# A nanobody against a polar strand face: reviewing the CDR3 contacts

## The site and the starting pose

The target is a DUF4352 domain-containing protein from Halobacteria, and the binder is a nanobody. The site poses a mixed problem. Much of it is strand, lined with small or polar side chains and a glycine, so there is little grease to grip but plenty of backbone to pair with. Scattered around are a histidine, a few hydrophobic residues and one charge of each sign. A binder has to satisfy the polar groups while finding enough nonpolar surface to bury.

Everything said here about binding comes from computed structure models, not from laboratory measurement.

Target sequence: MKRRTVLGMAATVCGTVAAGCLGSTVAGDVVRNETPLELSHDYEIQGTPSGTRVVVDVTAKNGGESPITPDGRVPQLSCAFLNESEETLHQSGVQPVEPIDVSETASFEFSLGTRVDEVTRYELGVDWIDA

Starting nanobody sequence: QVQLQESGGGLVQAGGSLRLSCAASGRTSRIQSMGWFRQAPGKEREFVATIDLVGGKTYYTDSVKGRFTISRDNAKNTVYLQMNSLKPDDTAVYYCAADPNLFASDYSPEEYFYWGQGTQVTVSS

Numbering runs sequentially along each chain. In the starting pose, the binder's CDR3 does most of the work. Its Asn101 packs on the target's Ser92 and Phe110 and hydrogen-bonds to the backbone of Glu109. Leu102 pairs backbone to backbone with Gly93, and Phe103 lies on His90 and Ser92. Farther along, Glu110 and Glu111 reach the loop at Gly113 and Thr114. Gln32 in CDR1 and Val54 in CDR2 cover Val94 and Gln95.

## The CDR1 edge and the two arms of CDR3

The first variant, S29N/D106M, changes a CDR1 serine to a larger amide and a CDR3 aspartate to a nonpolar methionine. Predicted affinity falls sharply, and the starting design remains the working design. Ser29 only grazes the target's Val97, and Asp106 makes loose contact with Leu89 and His90. The variant settles into no trustworthy pose, so its new contacts cannot be read. Losing an acid beside His90 may matter, but the two swaps are not separated here.

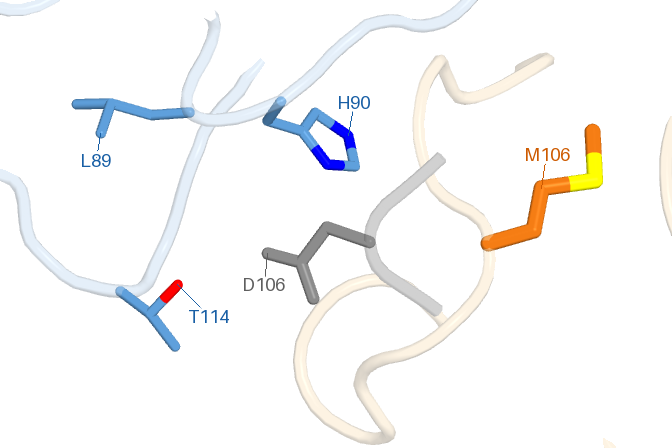
D106M beside the target's Leu89, His90 and Thr114, laid onto the earlier design's pose, with the old side chain gray, the new one orange and target residues blue. Dashes in these pictures mark polar contacts in a single prediction; the text follows the consensus of the predictions, so the two can differ.

F103Q/E110V works on both arms of CDR3, trading an aromatic ring for a flexible amide and an acid for a small nonpolar side chain. This variant also drops far below the working design in predicted affinity and is set aside. Phe103 had covered His90 and Ser92, while Glu110 packed on Thr114 and used its backbone to hydrogen-bond Arg53. The model gives no reliable placement for either replacement. Removing a negative charge near Arg53 is one plausible cost, though the pair cannot be untangled.

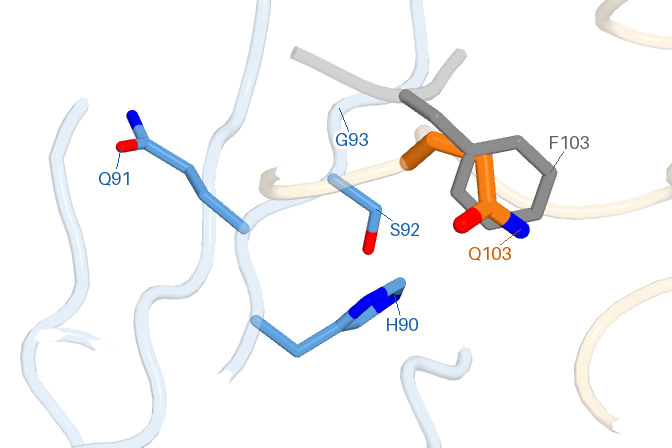
F103Q beside the target's His90, Gln91, Ser92 and Gly93, laid onto the earlier design's pose.

N101Q keeps the same amide group but makes the side chain one carbon longer. The predicted loss is large, and Asn101 stays. That asparagine packs on Ser92 and Phe110 and bonds to the backbone of Glu109; with glutamine, the model finds no dependable arrangement. The added length may simply not suit a spot that asparagine already fills.

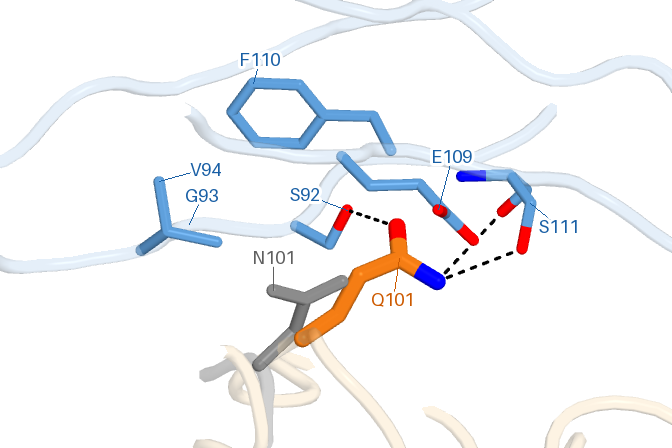
N101Q beside the target's Ser92, Gly93, Val94, Glu109, Phe110 and Ser111.

## The central stretch of CDR3

F103T/F113L replaces two CDR3 aromatics, one with a small polar residue and the other with a smaller nonpolar one. Predicted affinity rises plainly, and both swaps enter the working design. Thr103 gives up Phe103's packing on His90 and Ser92 without a steady contact of its own, and position 113 touches nothing before or after. The gains are at neighboring residues: Leu102 now also packs on Gln76 and Val94, and Asp106 hydrogen-bonds to His90. Less bulk at 103 may let the loop sit closer, but the credit belongs to the pair.

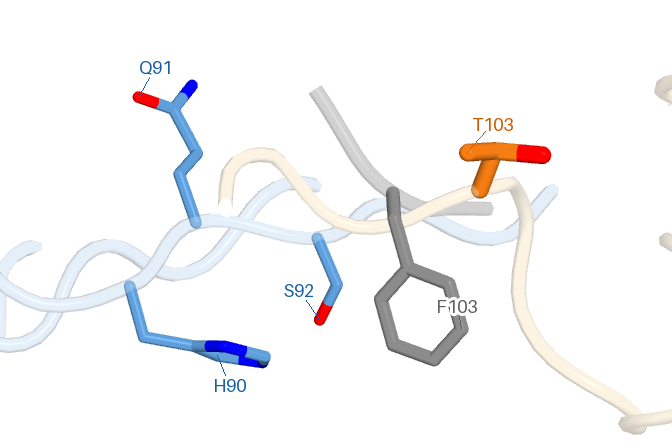
F103T beside the target's His90, Gln91 and Ser92.

L53V/L102W trims a CDR2 side chain and puts a large aromatic in place of Leu102. Predicted affinity falls, and neither swap is kept. Position 53 has no steady target contact in either form. Trp102 holds the backbone pairing with Gly93, packs on Gln76, Ser92 and Gly93, and adds a hydrogen bond to Gln76, but it leaves Val94. Thr103 and Ala104 pick up hydrogen bonds to Gln91's backbone, while Asp106 loses its bond to His90. The bulk of tryptophan may disturb its neighbors more than its own contacts repay.

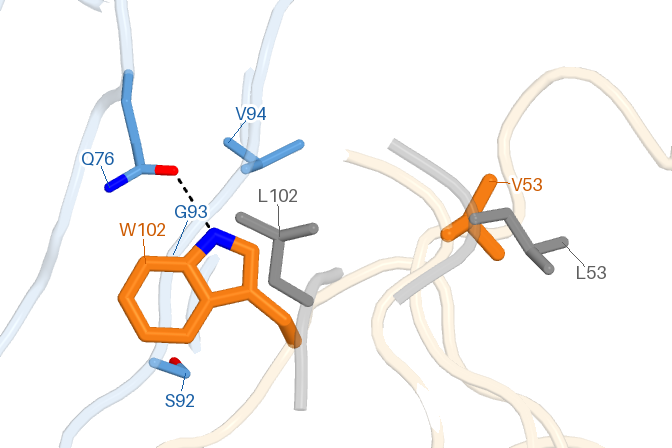
L53V/L102W beside the target's Gln76, Ser92, Gly93 and Val94.

L102W then appears alone, with Leu53 intact. The predicted drop is larger this time, and Leu102 stays. Tryptophan makes the same contacts as in the previous variant, and the Asp106 bond to His90 is again missing, but the extra bonds to Gln91 do not form. The comparison hints that L53V softens the penalty; since residue 53 does not touch the target, the contacts do not show how.

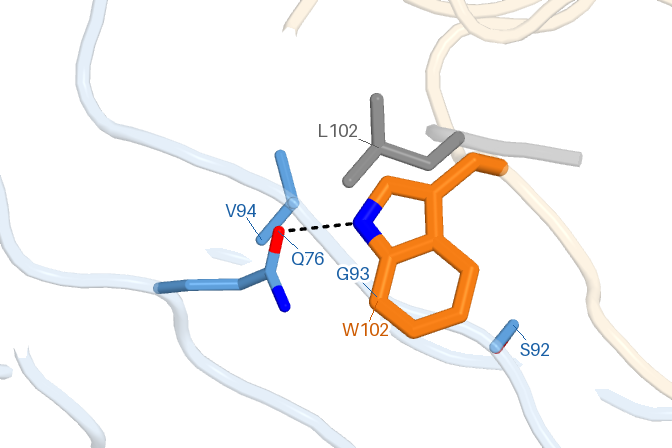
L102W beside the target's Gln76, Ser92, Gly93 and Val94.

N101Q returns, now on the design carrying Thr103 and Leu113. Predicted affinity falls again, though less steeply than before, and Asn101 is retained. This time the pose is readable. Gln101 packs on Ser92 and Phe110 and hydrogen-bonds to Ser92 and to the backbone of Ser111, but the bond to Glu109's backbone is gone. Val54 also gains packing on Val97, and Leu102 on Gln95. More contacts do not bring a better prediction here; the longer side chain perhaps trades a well-fitted anchor for a looser set.

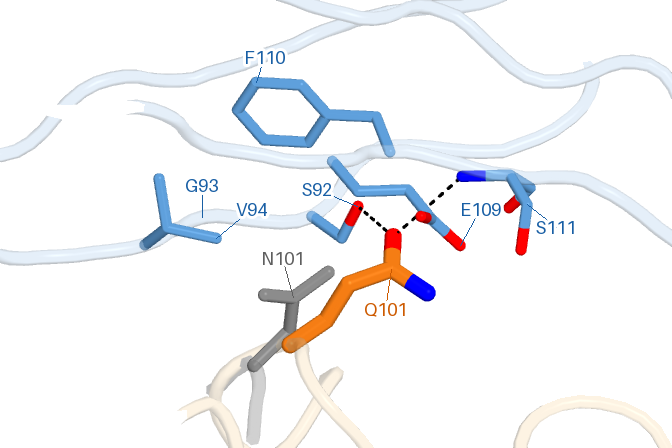
N101Q beside the target's Ser92, Gly93, Val94, Glu109, Phe110 and Ser111.

## Position 104 and its neighbors

A104D puts a short, negatively charged side chain where a methyl group had been. Predicted affinity falls a long way, and alanine stays. Ala104 only skims His90, Gln91 and Ser92, so little direct contact is at stake, yet the variant yields no credible pose. Placing a charge against this strand may be costly.

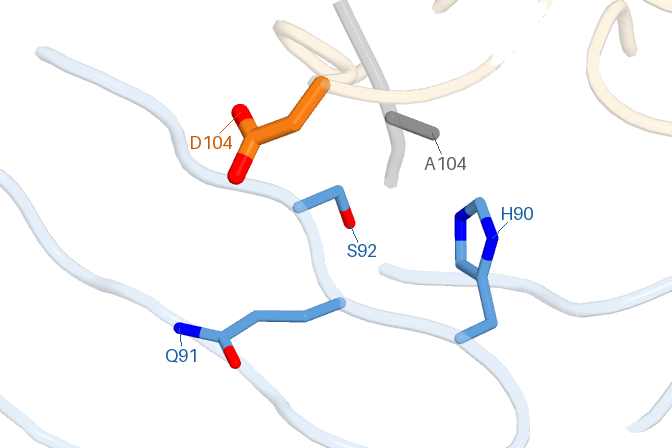
A104D beside the target's His90, Gln91 and Ser92.

N101Q/L102W joins two swaps already seen separately. The outcome is a steep predicted decline, and the working design is unchanged. Gln101 bonds to Ser92 and Ser111 instead of Glu109's backbone. Trp102 keeps its pairing with Gly93 and packs on Gln76, but gives up Val94, and Asp106 again loses His90. Two enlarged neighbors may crowd the same stretch of strand.

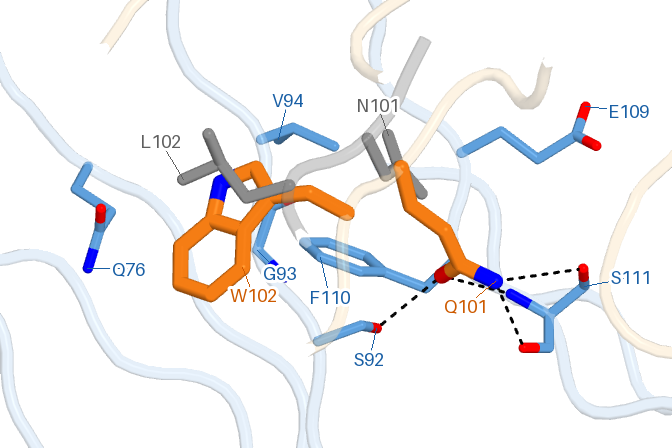
N101Q/L102W beside the target's Gln76, Ser92, Gly93, Val94, Glu109, Phe110 and Ser111.

A104E tests a longer acid at position 104. It too is predicted to bind far more weakly, and Ala104 remains. No reliable pose emerges to replace alanine's light contact with His90, Gln91 and Ser92. The extra reach does not rescue the acid, which fits the idea that charge is unwelcome here.

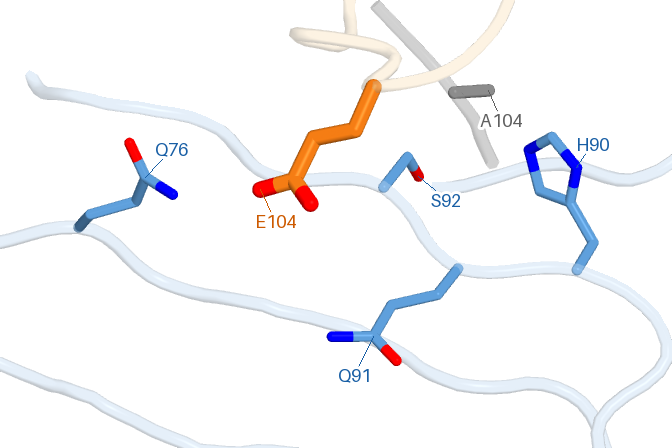
A104E beside the target's Gln76, His90, Gln91 and Ser92.

A104S is the gentlest change in size, adding only a hydroxyl. Even so, predicted affinity falls heavily, and the swap is dropped. The pose is again untrustworthy. Charge cannot be the cause this time; added polarity might be, but the contacts do not explain so large an effect from so small a change.

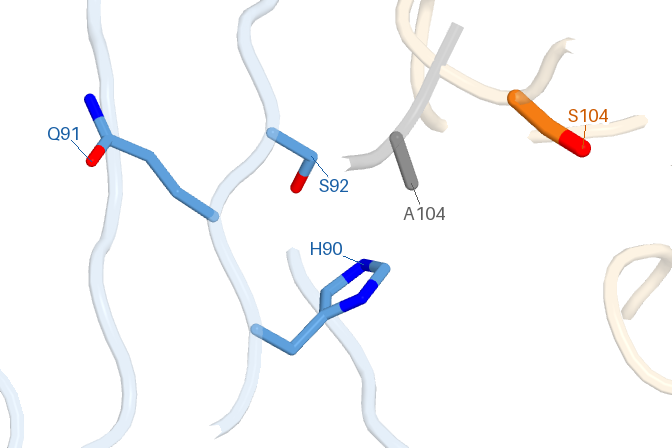
A104S beside the target's His90, Gln91 and Ser92.

## Position 108 and the Thr114 loop

S108N exchanges a short hydroxyl side chain for a longer amide near the far end of the site. Predicted affinity rises plainly, and Asn108 joins the working design. Ser108 had no steady partner on the target, whereas Asn108 hydrogen-bonds to Thr114. The likely reason is reach: the longer polar side chain can meet a polar residue that serine leaves alone.

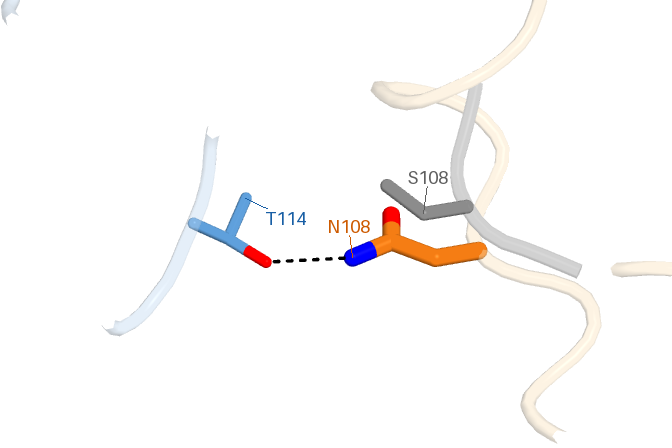
S108N beside the target's Thr114.

L102W is now tried with Asn108 in place. It brings another large predicted loss, so Leu102 is kept. Tryptophan packs on Gln76, Ser92 and Gly93 and keeps the backbone pairing, but not the contact with Val94. Thr103 gains a bond to Gln91's backbone and Ser105 packs on His90, while Ser105's backbone pairing with Gln91 and Asn108's bond to Thr114 both disappear. Again, the large ring seems to unsettle contacts beyond its own.

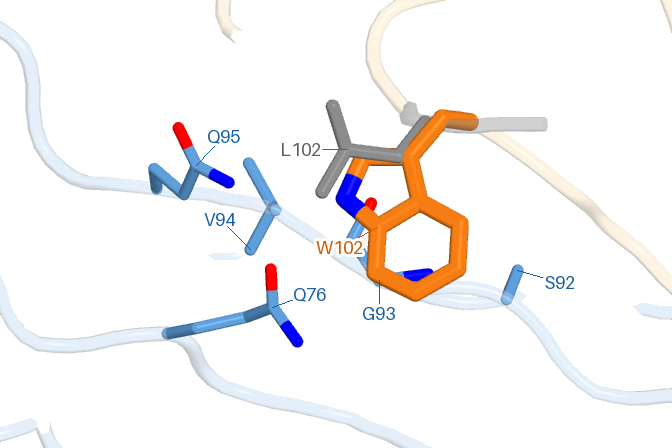
L102W beside the target's Gln76, Ser92, Gly93, Val94 and Gln95.

## Back along the strand, from position 104 to CDR1

A104H sets a polar aromatic ring at position 104, where alanine now packs on Ser92. Predicted affinity falls, though not as far as with the acids or serine, and alanine holds its place. His104 packs on and hydrogen-bonds to His90, and Asn101 gains packing and a hydrogen bond at Ser92. In exchange, His104 leaves Ser92 and Ser105 stops packing on Gln91. The new polar contacts may not repay the cost of burying a polar ring.

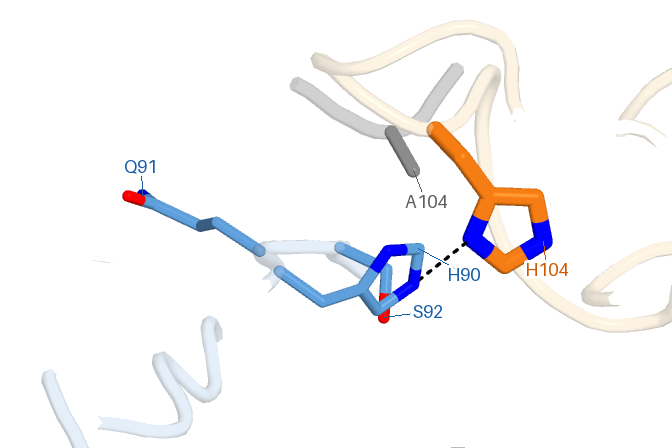
A104H beside the target's His90, Gln91 and Ser92.

S29N now stands alone at the CDR1 edge. Predicted affinity holds level, and without a gain the swap is not adopted. Both serine and asparagine merely brush Val97, so there is little for the change to act on. This casts suspicion on D106M for the collapse of the earlier pair, though the two tests start from different designs.

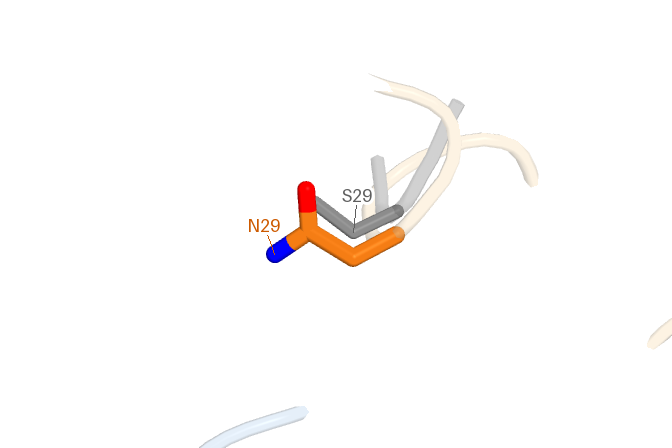
S29N, with no target residue close enough to be drawn.

N101Q/L102W is repeated with Asn108 present. The predicted loss is severe once more, and both original residues stay. Gln101 turns to Ser92 and the backbone of Ser111, losing Glu109, while Trp102 leaves Val94. Thr103 bonds to Gln91's backbone and Glu110's backbone to Arg53, but Ser105's pairing with Gln91 and Asn108's bond to Thr114 are lost. Excess bulk at adjacent positions remains the simplest reading.

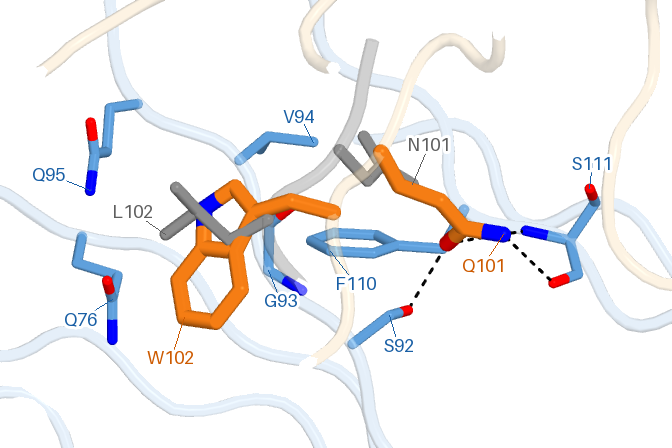
N101Q/L102W beside the target's Gln76, Ser92, Gly93, Val94, Gln95, Phe110 and Ser111.

A104L gives position 104 a larger, wholly nonpolar side chain. Predicted affinity rises plainly, and the swap is carried forward. Leu104 packs on Gln91, Ser92 and Gly93 and pairs with Gln91 through the backbone, and Ser105 gains a hydrogen bond to His90. The price is Leu102's packing on Gln76 and Val94, and Asp106's on His90. Added nonpolar surface, without a polar group to bury, probably outweighs those losses.

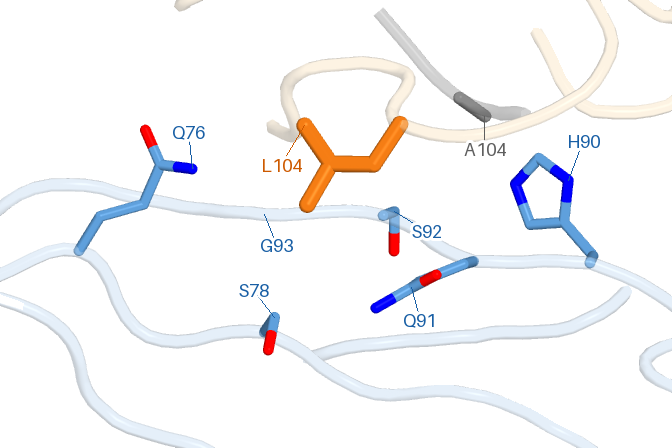
A104L beside the target's Gln76, Ser78, His90, Gln91, Ser92 and Gly93.

## The resulting design

The best design overall carries F103T, A104L, S108N and F113L, and its predicted affinity is far above that of the starting nanobody.

Final nanobody sequence: QVQLQESGGGLVQAGGSLRLSCAASGRTSRIQSMGWFRQAPGKEREFVATIDLVGGKTYYTDSVKGRFTISRDNAKNTVYLQMNSLKPDDTAVYYCAADPNLTLSDYNPEEYLYWGQGTQVTVSS

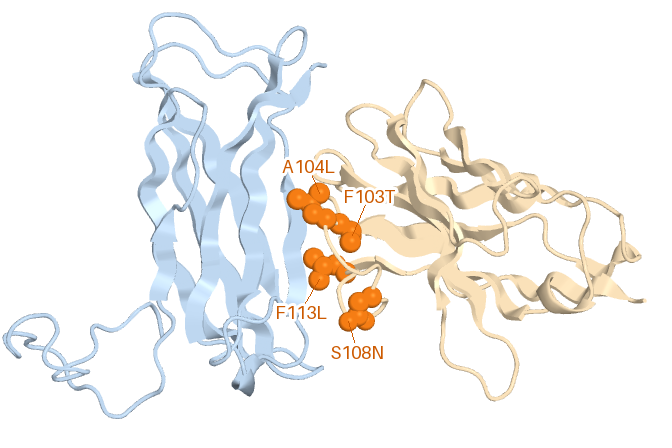
The whole final complex, with the target pale blue, the binder pale orange and the side chains that differ from the start shown as orange spheres.

## What this target wants from a binder

The predictions favor a CDR3 that lies along the Gln91 to Gly93 strand, pairs with its backbone and keeps its side chains matched in size. Position 104 carries the clearest lesson: leucine is favored, while aspartate, glutamate, serine and histidine all lower predicted affinity. A nonpolar side chain with some bulk suits it, although not every swap was tested on the same working design.

Position 101 favors asparagine, whose side chain bonds to Glu109's backbone; glutamine loses in every setting, even when it makes more contacts. Position 102 favors leucine over tryptophan throughout. Its backbone pairing with Gly93 survives either way, so the side chain's size is the likelier problem. Position 108 favors asparagine, long enough to bond with Thr114.

Other lessons are less certain. Threonine at 103 is favored only together with leucine at 113, and an acid at 106 or 110 looks worth keeping, but both were replaced only alongside other swaps. Ser105, bonding to His90 and Gln91, and Glu111, bonding at Gly113 and Thr114, hold central places in the final pose, as do Gln32 and Val54 around Val94 and Gln95; none of these was varied. Position 29 appears indifferent to asparagine.

What the predictions warn against is charge or added polarity at 104, extra length at 101 and a large aromatic at 102. They also caution against counting contacts: a swap can gain several and still lose predicted affinity when it disturbs its neighbors.